# Shaping a nanobody against an Oceanisphaera DUF1904 protein

The target is a DUF1904 domain-containing protein from Oceanisphaera: MPHLRFRGLSRVIVKEISKTLVTTLAPVVDSPENHFVLEFIPAEFVYDGLNVAGQPLVEVLWFSRPQALQDQVAELITQALRAHLEPEQNICVIFTPLTGQQYYENGQHYG

The starting binder is a nanobody (VHH): QVQLQESGGGLVQPGGSLRLSCAASGTISRISVLGWYRQAPGKERELVASITPSGSPYYAESVEGRFTISRDNVKNTLYLQMNSLKPEDTAMYYCRDYFDQSWGQGTQVTVSS

Structure prediction before any mutation:
Amino acid sequence: MPHLRFRGLSRVIVKEISKTLVTTLAPVVDSPENHFVLEFIPAEFVYDGLNVAGQPLVEVLWFSRPQALQDQVAELITQALRAHLEPEQNICVIFTPLTGQQYYENGQHYG
Amino acid sequence: QVQLQESGGGLVQPGGSLRLSCAASGTISRISVLGWYRQAPGKERELVASITPSGSPYYAESVEGRFTISRDNVKNTLYLQMNSLKPEDTAMYYCRDYFDQSWGQGTQVTVSS
């Protein structure tokens, strides 16, 4: 069920990392590969009334795991993105935990 | 395909220590997580510990504080240091390369009084 939402990245980069990222993450999360959803989200970043350079940002919506596993997932996502970005660019990974009762598929929740 | 071979299992008394090794016959992917699993008779294979390429470990609650996972990326070797062993640690221990989805053949650990 993990949903990964990518902002502040080019479509090309997101497509490229999608080739291996799920294979890498699935055993760590202990979730089938076909439960992963990857979304590319075009976004504009703003500051002080101006458009500014996009910040690489990955939002992970998932059924939560222990902190040590979350740390491993954050590392793996960061490493996958770093290979396509400049060394000085900050890469942000944000986790949003869900309960099974909050996630519906075909009108039924997983709680 | 990476071929994995575990070693270091054996018979040990409660409270004892063992160090497991897992040697890879090929180059482990630089992005691969490596893990130790175990399977006791009549039970499902369970995760014991895993370690990222950077050395960030995860431990199952049952072994936290007693076991230490490490990896040597130069030698392509995964280790599990097992201290304060208990009879419930008795199992066949397997190493896994997550990226390649490959498993070793296993090494038996038996903890008995």

The site is mostly helical. The binder's CDR2 hydrogen bonds to target Gln72 and Glu75 and lays Tyr58 against target Pro66, Ala68 and Leu69. Alongside, Val33 of CDR1 and Tyr98 of CDR3 cover a nonpolar patch formed by target Pro27, Val28 and Leu76. Numbering is sequential along each chain and follows no antibody scheme.

All structures and effects on binding described here come from computation, with nothing measured experimentally. Each round applies script-chosen substitutions to the current lead, which at first is the starting design.

## Round 1: T52F and R96Q

With T52F and R96Q, the modelled interaction gets far weaker. In the lead, binder Thr52 packs against target Gln72 and Glu75 and hydrogen bonds to the latter, while binder Arg96 only grazes target Pro27. Phenylalanine adds bulk and removes the hydroxyl, a plausible problem, but the variant cannot be placed reliably and either substitution could be responsible.

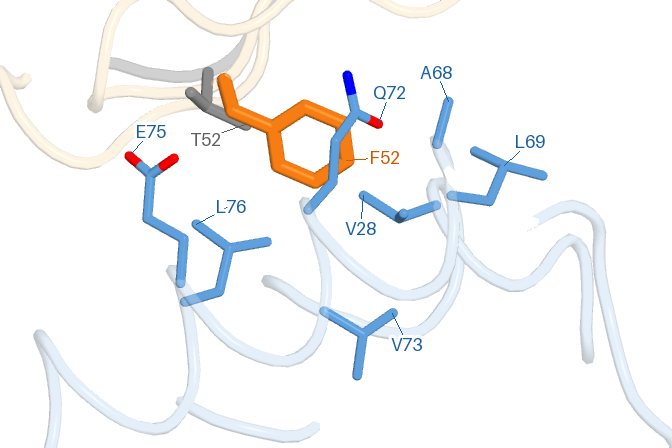
T52F overlaid on the lead's pose near target Gln72 and Glu75, with the old side chain gray, the new one orange and target residues blue. These views use one predicted model apiece and draw its polar contacts as dashes; the text follows the consensus of the predictions, so the two can differ.

## Round 2: T52Q and R96M

T52Q with R96M also ranks far lower, and no dependable pose emerges. Glutamine keeps binder position 52 polar but may be too long to reproduce threonine's bond to target Glu75. Binder Arg96 is again lost at the same time, so the cause stays ambiguous.

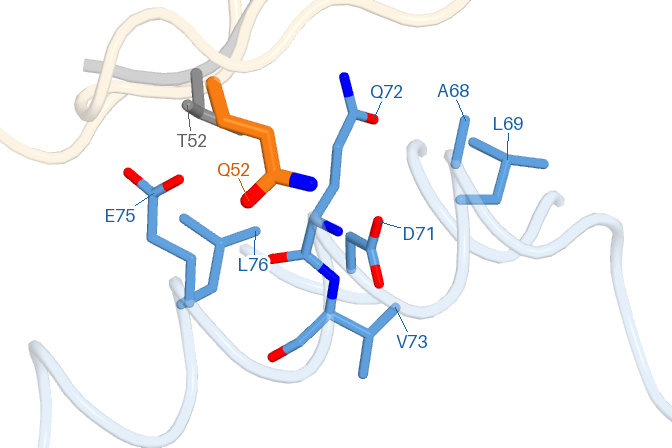
T52Q overlaid on the lead's pose near target Gln72 and Glu75.

## Round 3: V33T and Y58Q

Combining V33T and Y58Q gives a much poorer predicted binder. Threonine brings a hydroxyl to where binder Val33 meets target Val28 and Leu76, and glutamine removes the ring covering target Pro66, Ala68 and Leu69. Both probably suit these nonpolar surfaces less well, though the new contacts are too uncertain to read.

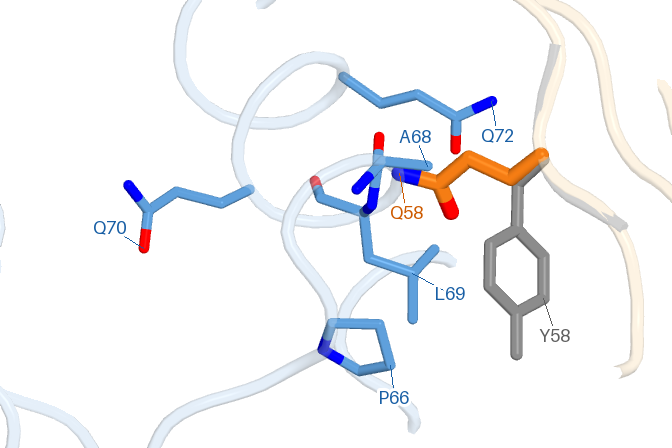
Y58Q overlaid on the lead's pose beside target Pro66, Ala68 and Leu69.

## Round 4: S50E, Y58F and R96D

The S50E, Y58F and R96D variant is expected to be a far weaker binder, and its placement is unresolved. Glutamate replaces the small serine that hydrogen bonds to target Gln72, and aspartate reverses the charge near target Pro27. Y58F keeps its ring and looks the mildest, but cannot be judged in this company.

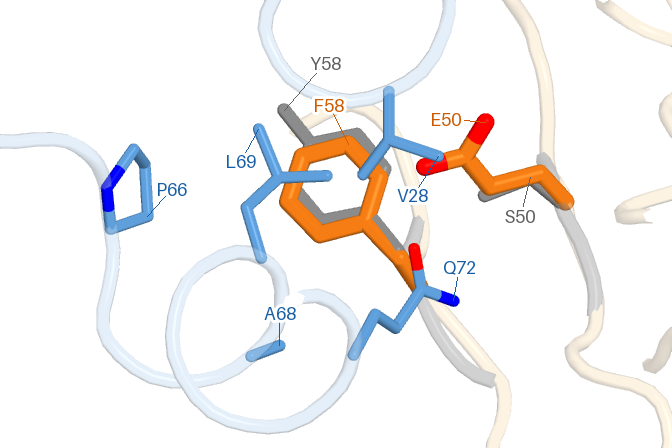
Y58F and S50E overlaid on the lead's pose near target Pro66, Leu69 and Gln72.

## Round 5: S54G and S56N

S54G with S56N ranks higher and becomes the current lead. Binder Gly54 gives up serine's side-chain hydrogen bond to target Glu75 but keeps the backbone one. Binder Asn56 retains the backbone bond to target Gln72 and adds a bond to Glu75. The longer amide seems to take over the serine's job, while glycine may ease the turn, although neither is tested alone.

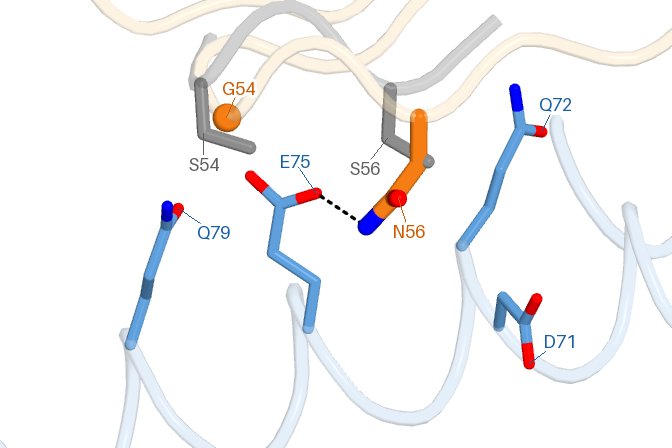
S56N and S54G beside target Gln72 and Glu75.

## Round 6: R30S

R30S makes a better predicted binder and is carried forward. Neither arginine nor serine at this CDR1 position holds a stable contact with the target, so the contacts do not explain the gain.

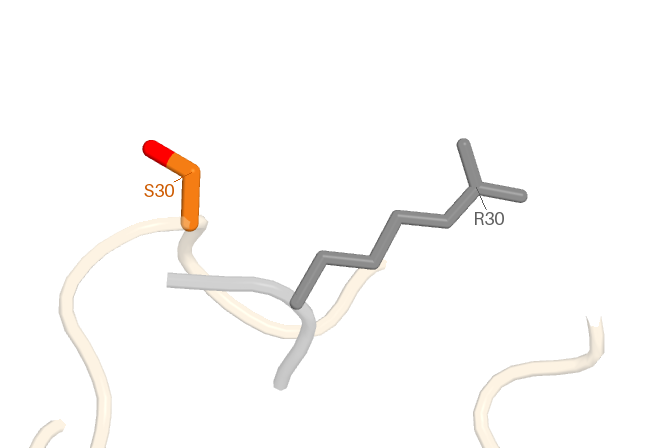
R30S, with the old binder overlaid on the new pose and no target residue near enough to draw.

## Round 7: P57A and F99L

After P57A and F99L, the modelled interaction is essentially unchanged, and the lead stays. Binder Ala57 skims target Ala68 and Gln72 just as proline does. Binder Leu99 trades phenylalanine's packing against target Thr23 for a light touch on Thr24, suggesting that the aromatic ring is dispensable.

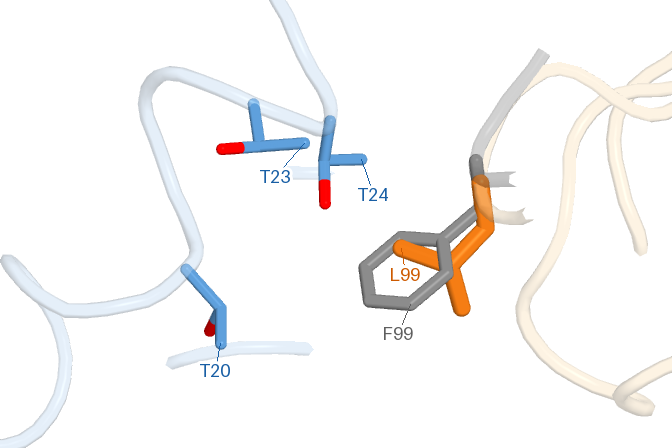
F99L beside target Thr20, Thr23 and Thr24.

## Round 8: P53Y and N56D

P53Y plus N56D ranks far lower, with no trustworthy pose. Binder Pro53 lies lightly against target Glu75, Leu76 and Gln79, where tyrosine may not fit. Aspartate at binder position 56 would also replace a hydrogen-bond donor with a negative charge beside target Glu75. Either could account for the drop.

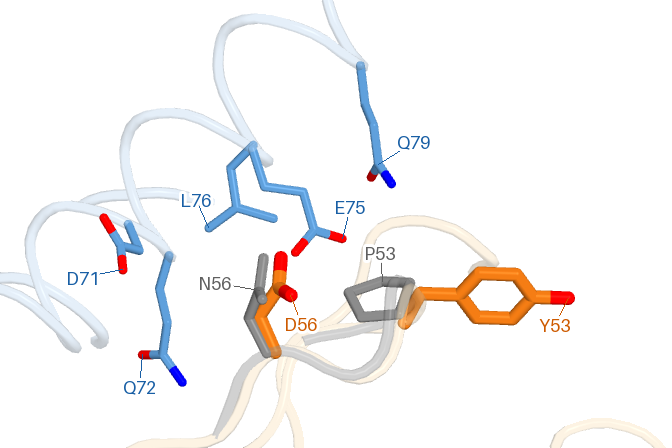
N56D and P53Y overlaid on the lead's pose near target Gln72, Glu75 and Gln79.

## Round 9: G54F, P57T and Y98F

The modelled interaction becomes much weaker with G54F, P57T and Y98F. A large ring at binder position 54 could distort the turn whose backbone bonds to target Glu75. The other substitutions alter a marginal contact with target Ala68 and Gln72 and strip the hydroxyl from the ring on target Pro27 and Val28. The variant has no reliable pose, and the three effects cannot be separated.

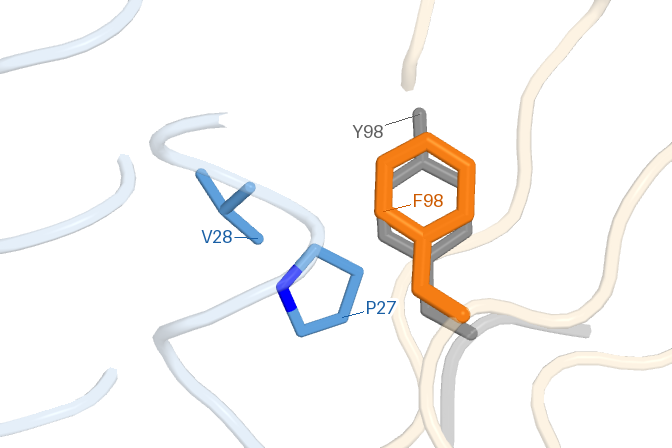
Y98F beside target Pro27 and Val28.

## Round 10: V33I, P53H and G55A

Together, V33I, P53H and G55A yield a far poorer predicted binder. Each enlarges a binder residue, the first against target Val28 and Leu76 and the other two near target Glu75. Crowding is a reasonable guess, but there is no convincing arrangement of the complex to check it against.

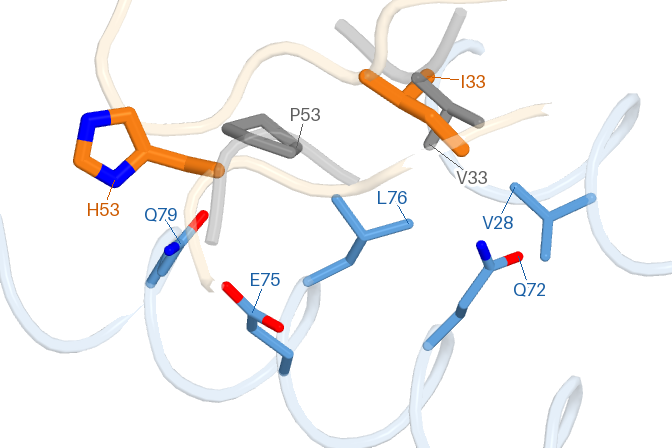
V33I and P53H near target Val28, Glu75, Leu76 and Gln79.

## Round 11: N56R

On its own, N56R ranks far below the current lead. Binder Arg56 keeps the backbone bond to target Gln72, packs against target Asp71 and exchanges asparagine's hydrogen bond to Glu75 for a salt bridge. These contacts look favorable and do not explain the loss. Perhaps confining and desolvating the long side chain costs more than the charge pair returns.

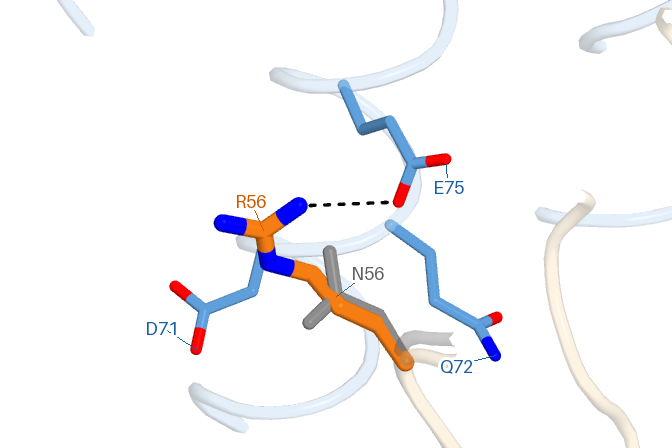
N56R beside target Asp71, Gln72 and Glu75.

## Round 12: V33P and R96F

A much weaker binder is expected from V33P and R96F. Binder Pro33 still meets target Leu76 but loses Val28, and binder Phe96 lacks even arginine's slight contact with target Pro27. Thinner coverage of the nonpolar patch may be the cause, and proline could also strain the backbone.

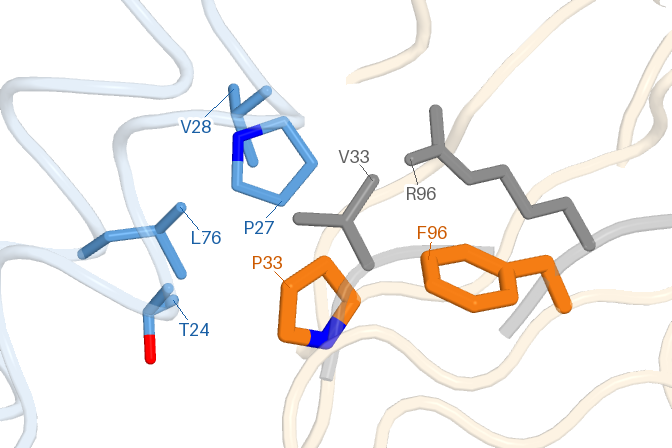
V33P and R96F near target Thr24, Pro27, Val28 and Leu76.

## Round 13: I31L

I31L ranks about level with the lead and is not kept. Binder Ile31 brushes target Thr24 and Leu76, whereas leucine settles against target Gln79. This looks like an even exchange of peripheral contacts.

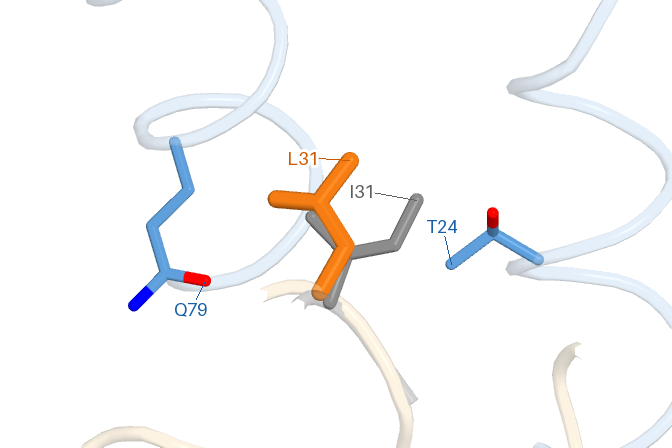
I31L beside target Thr24 and Gln79.

## Round 14: G55R, F99D and Q101F

G55R, F99D and Q101F greatly weaken the modelled interaction and leave the pose undetermined. Arginine replaces a turn glycine close to target Glu75, and aspartate puts a charge where binder Phe99 rests on target Thr23. Either might be costly. Binder Gln101 has no persistent target contact in the lead, though its replacement could matter too.

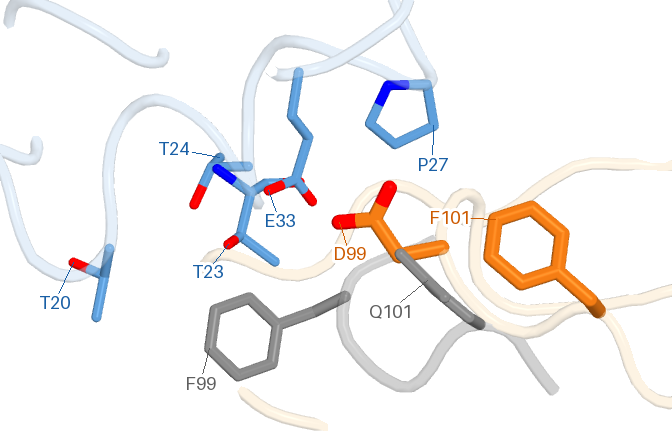
F99D and Q101F overlaid on the lead's pose near target Thr23, Thr24 and Glu33.

## Round 15: Y98W

The single substitution Y98W produces a much poorer predicted binder. Binder Tyr98 lies against target Pro27 and Val28, and with tryptophan the nanobody no longer finds a well-defined position. Aromatic character is apparently not enough: the indole may be too large, or tyrosine's hydroxyl may matter.

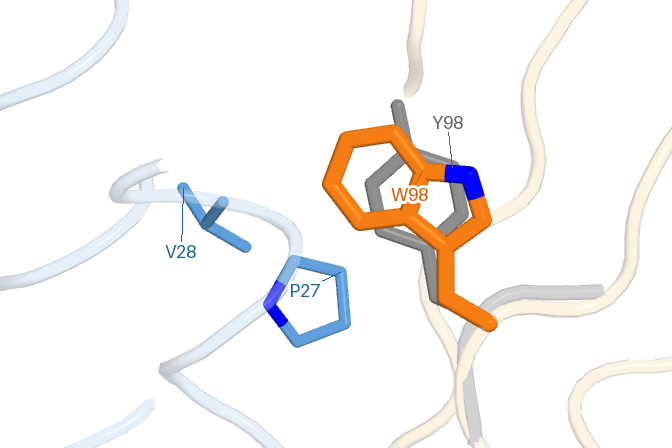
Y98W beside target Pro27 and Val28.

## Round 16: P53G, P57A and F99L

With P53G, P57A and F99L, the modelled interaction gets stronger, and all three enter the current lead. Binder Gly53 keeps only a glancing contact with target Glu75, losing proline's with Leu76 and Gln79. Binder Ala57 still skims target Ala68 and Gln72, and Leu99 packs against target Thr23 as phenylalanine does.

The new packing appears elsewhere: binder Val33, Arg96 and Gln101 now rest against target Thr24, Pro27 and Thr23, respectively. Since P57A and F99L make no clear difference to the same lead in round 7, P53G appears decisive, alone or in concert with them. Removing that proline may let the nanobody seat more closely.

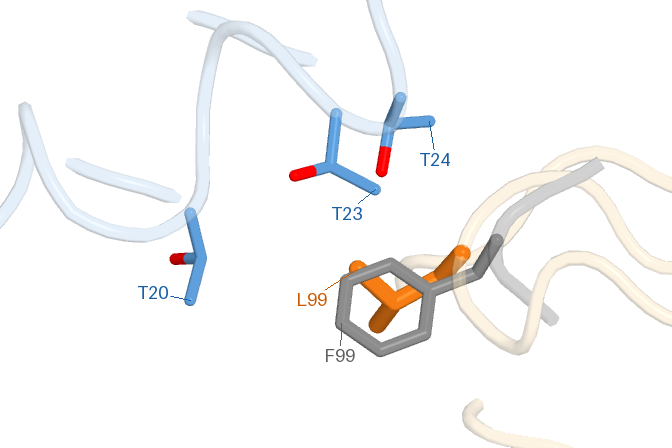
F99L beside target Thr20, Thr23 and Thr24.

## Round 17: R96V

R96V ranks far lower, so the lead keeps its arginine. Valine loses the packing against target Pro27, and the contacts of binder Val33 with target Thr24 and binder Gln101 with target Thr23 go too. Arg96 thus seems to support the seating of the wider interface, and its loss may contribute in rounds 1, 2, 4 and 12.

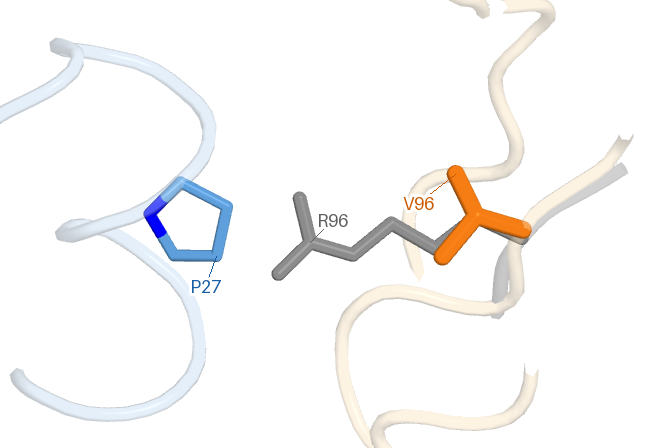
R96V beside target Pro27.

## R30S, P53G, S54G, S56N, P57A and F99L together

The best design overall comes from round 16 and ranks far higher than the start, with a confidently predicted interface. Its sequence is: QVQLQESGGGLVQPGGSLRLSCAASGTISSISVLGWYRQAPGKERELVASITGGGNAYYAESVEGRFTISRDNVKNTLYLQMNSLKPEDTAMYYCRDYLDQSWGQGTQVTVSS

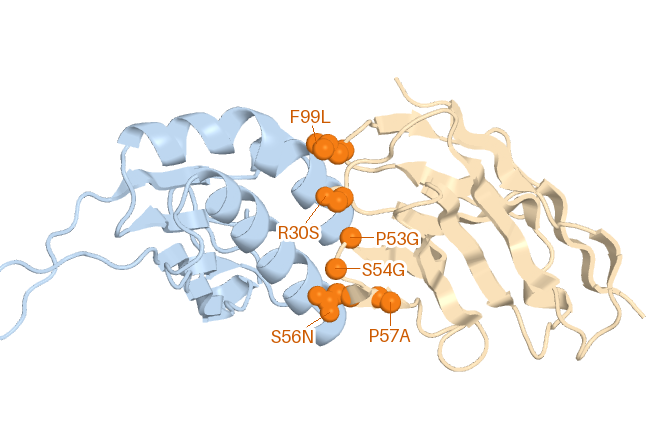
The whole final complex, with the target pale blue, the binder pale orange and side chains that differ from the start as orange spheres.

## What this target wants from a binder

The predictions favor compact, neutral hydrogen-bonding groups around target Gln72 and Glu75, supplied by binder Ser50, Thr52, Asn56 and the backbone of Gly54. Small residues appear to suit this turn: the best design has glycines at binder positions 53 to 55, and every variant enlarging one of those positions ranks far lower, though always alongside other substitutions.

Around this polar center, the favored design relies on packing. Binder Tyr58 covers target Pro66, Ala68 and Leu69, while binder Val33 and Tyr98 share target Thr24, Pro27, Val28 and Leu76. The long side chain of binder Arg96 reaches target Pro27, and binder Leu99 and Gln101 meet target Thr23. There is some latitude at the binder's edge, with isoleucine or leucine at 31 and phenylalanine or leucine at 99, and serine is preferred over arginine at 30.

The clearest substitutions to avoid are N56R, R96V and Y98W, each predicted to weaken binding greatly by itself. Replacing binder Val33, Ser50, Thr52 or Tyr58 also looks risky, although that evidence comes only from combined substitutions.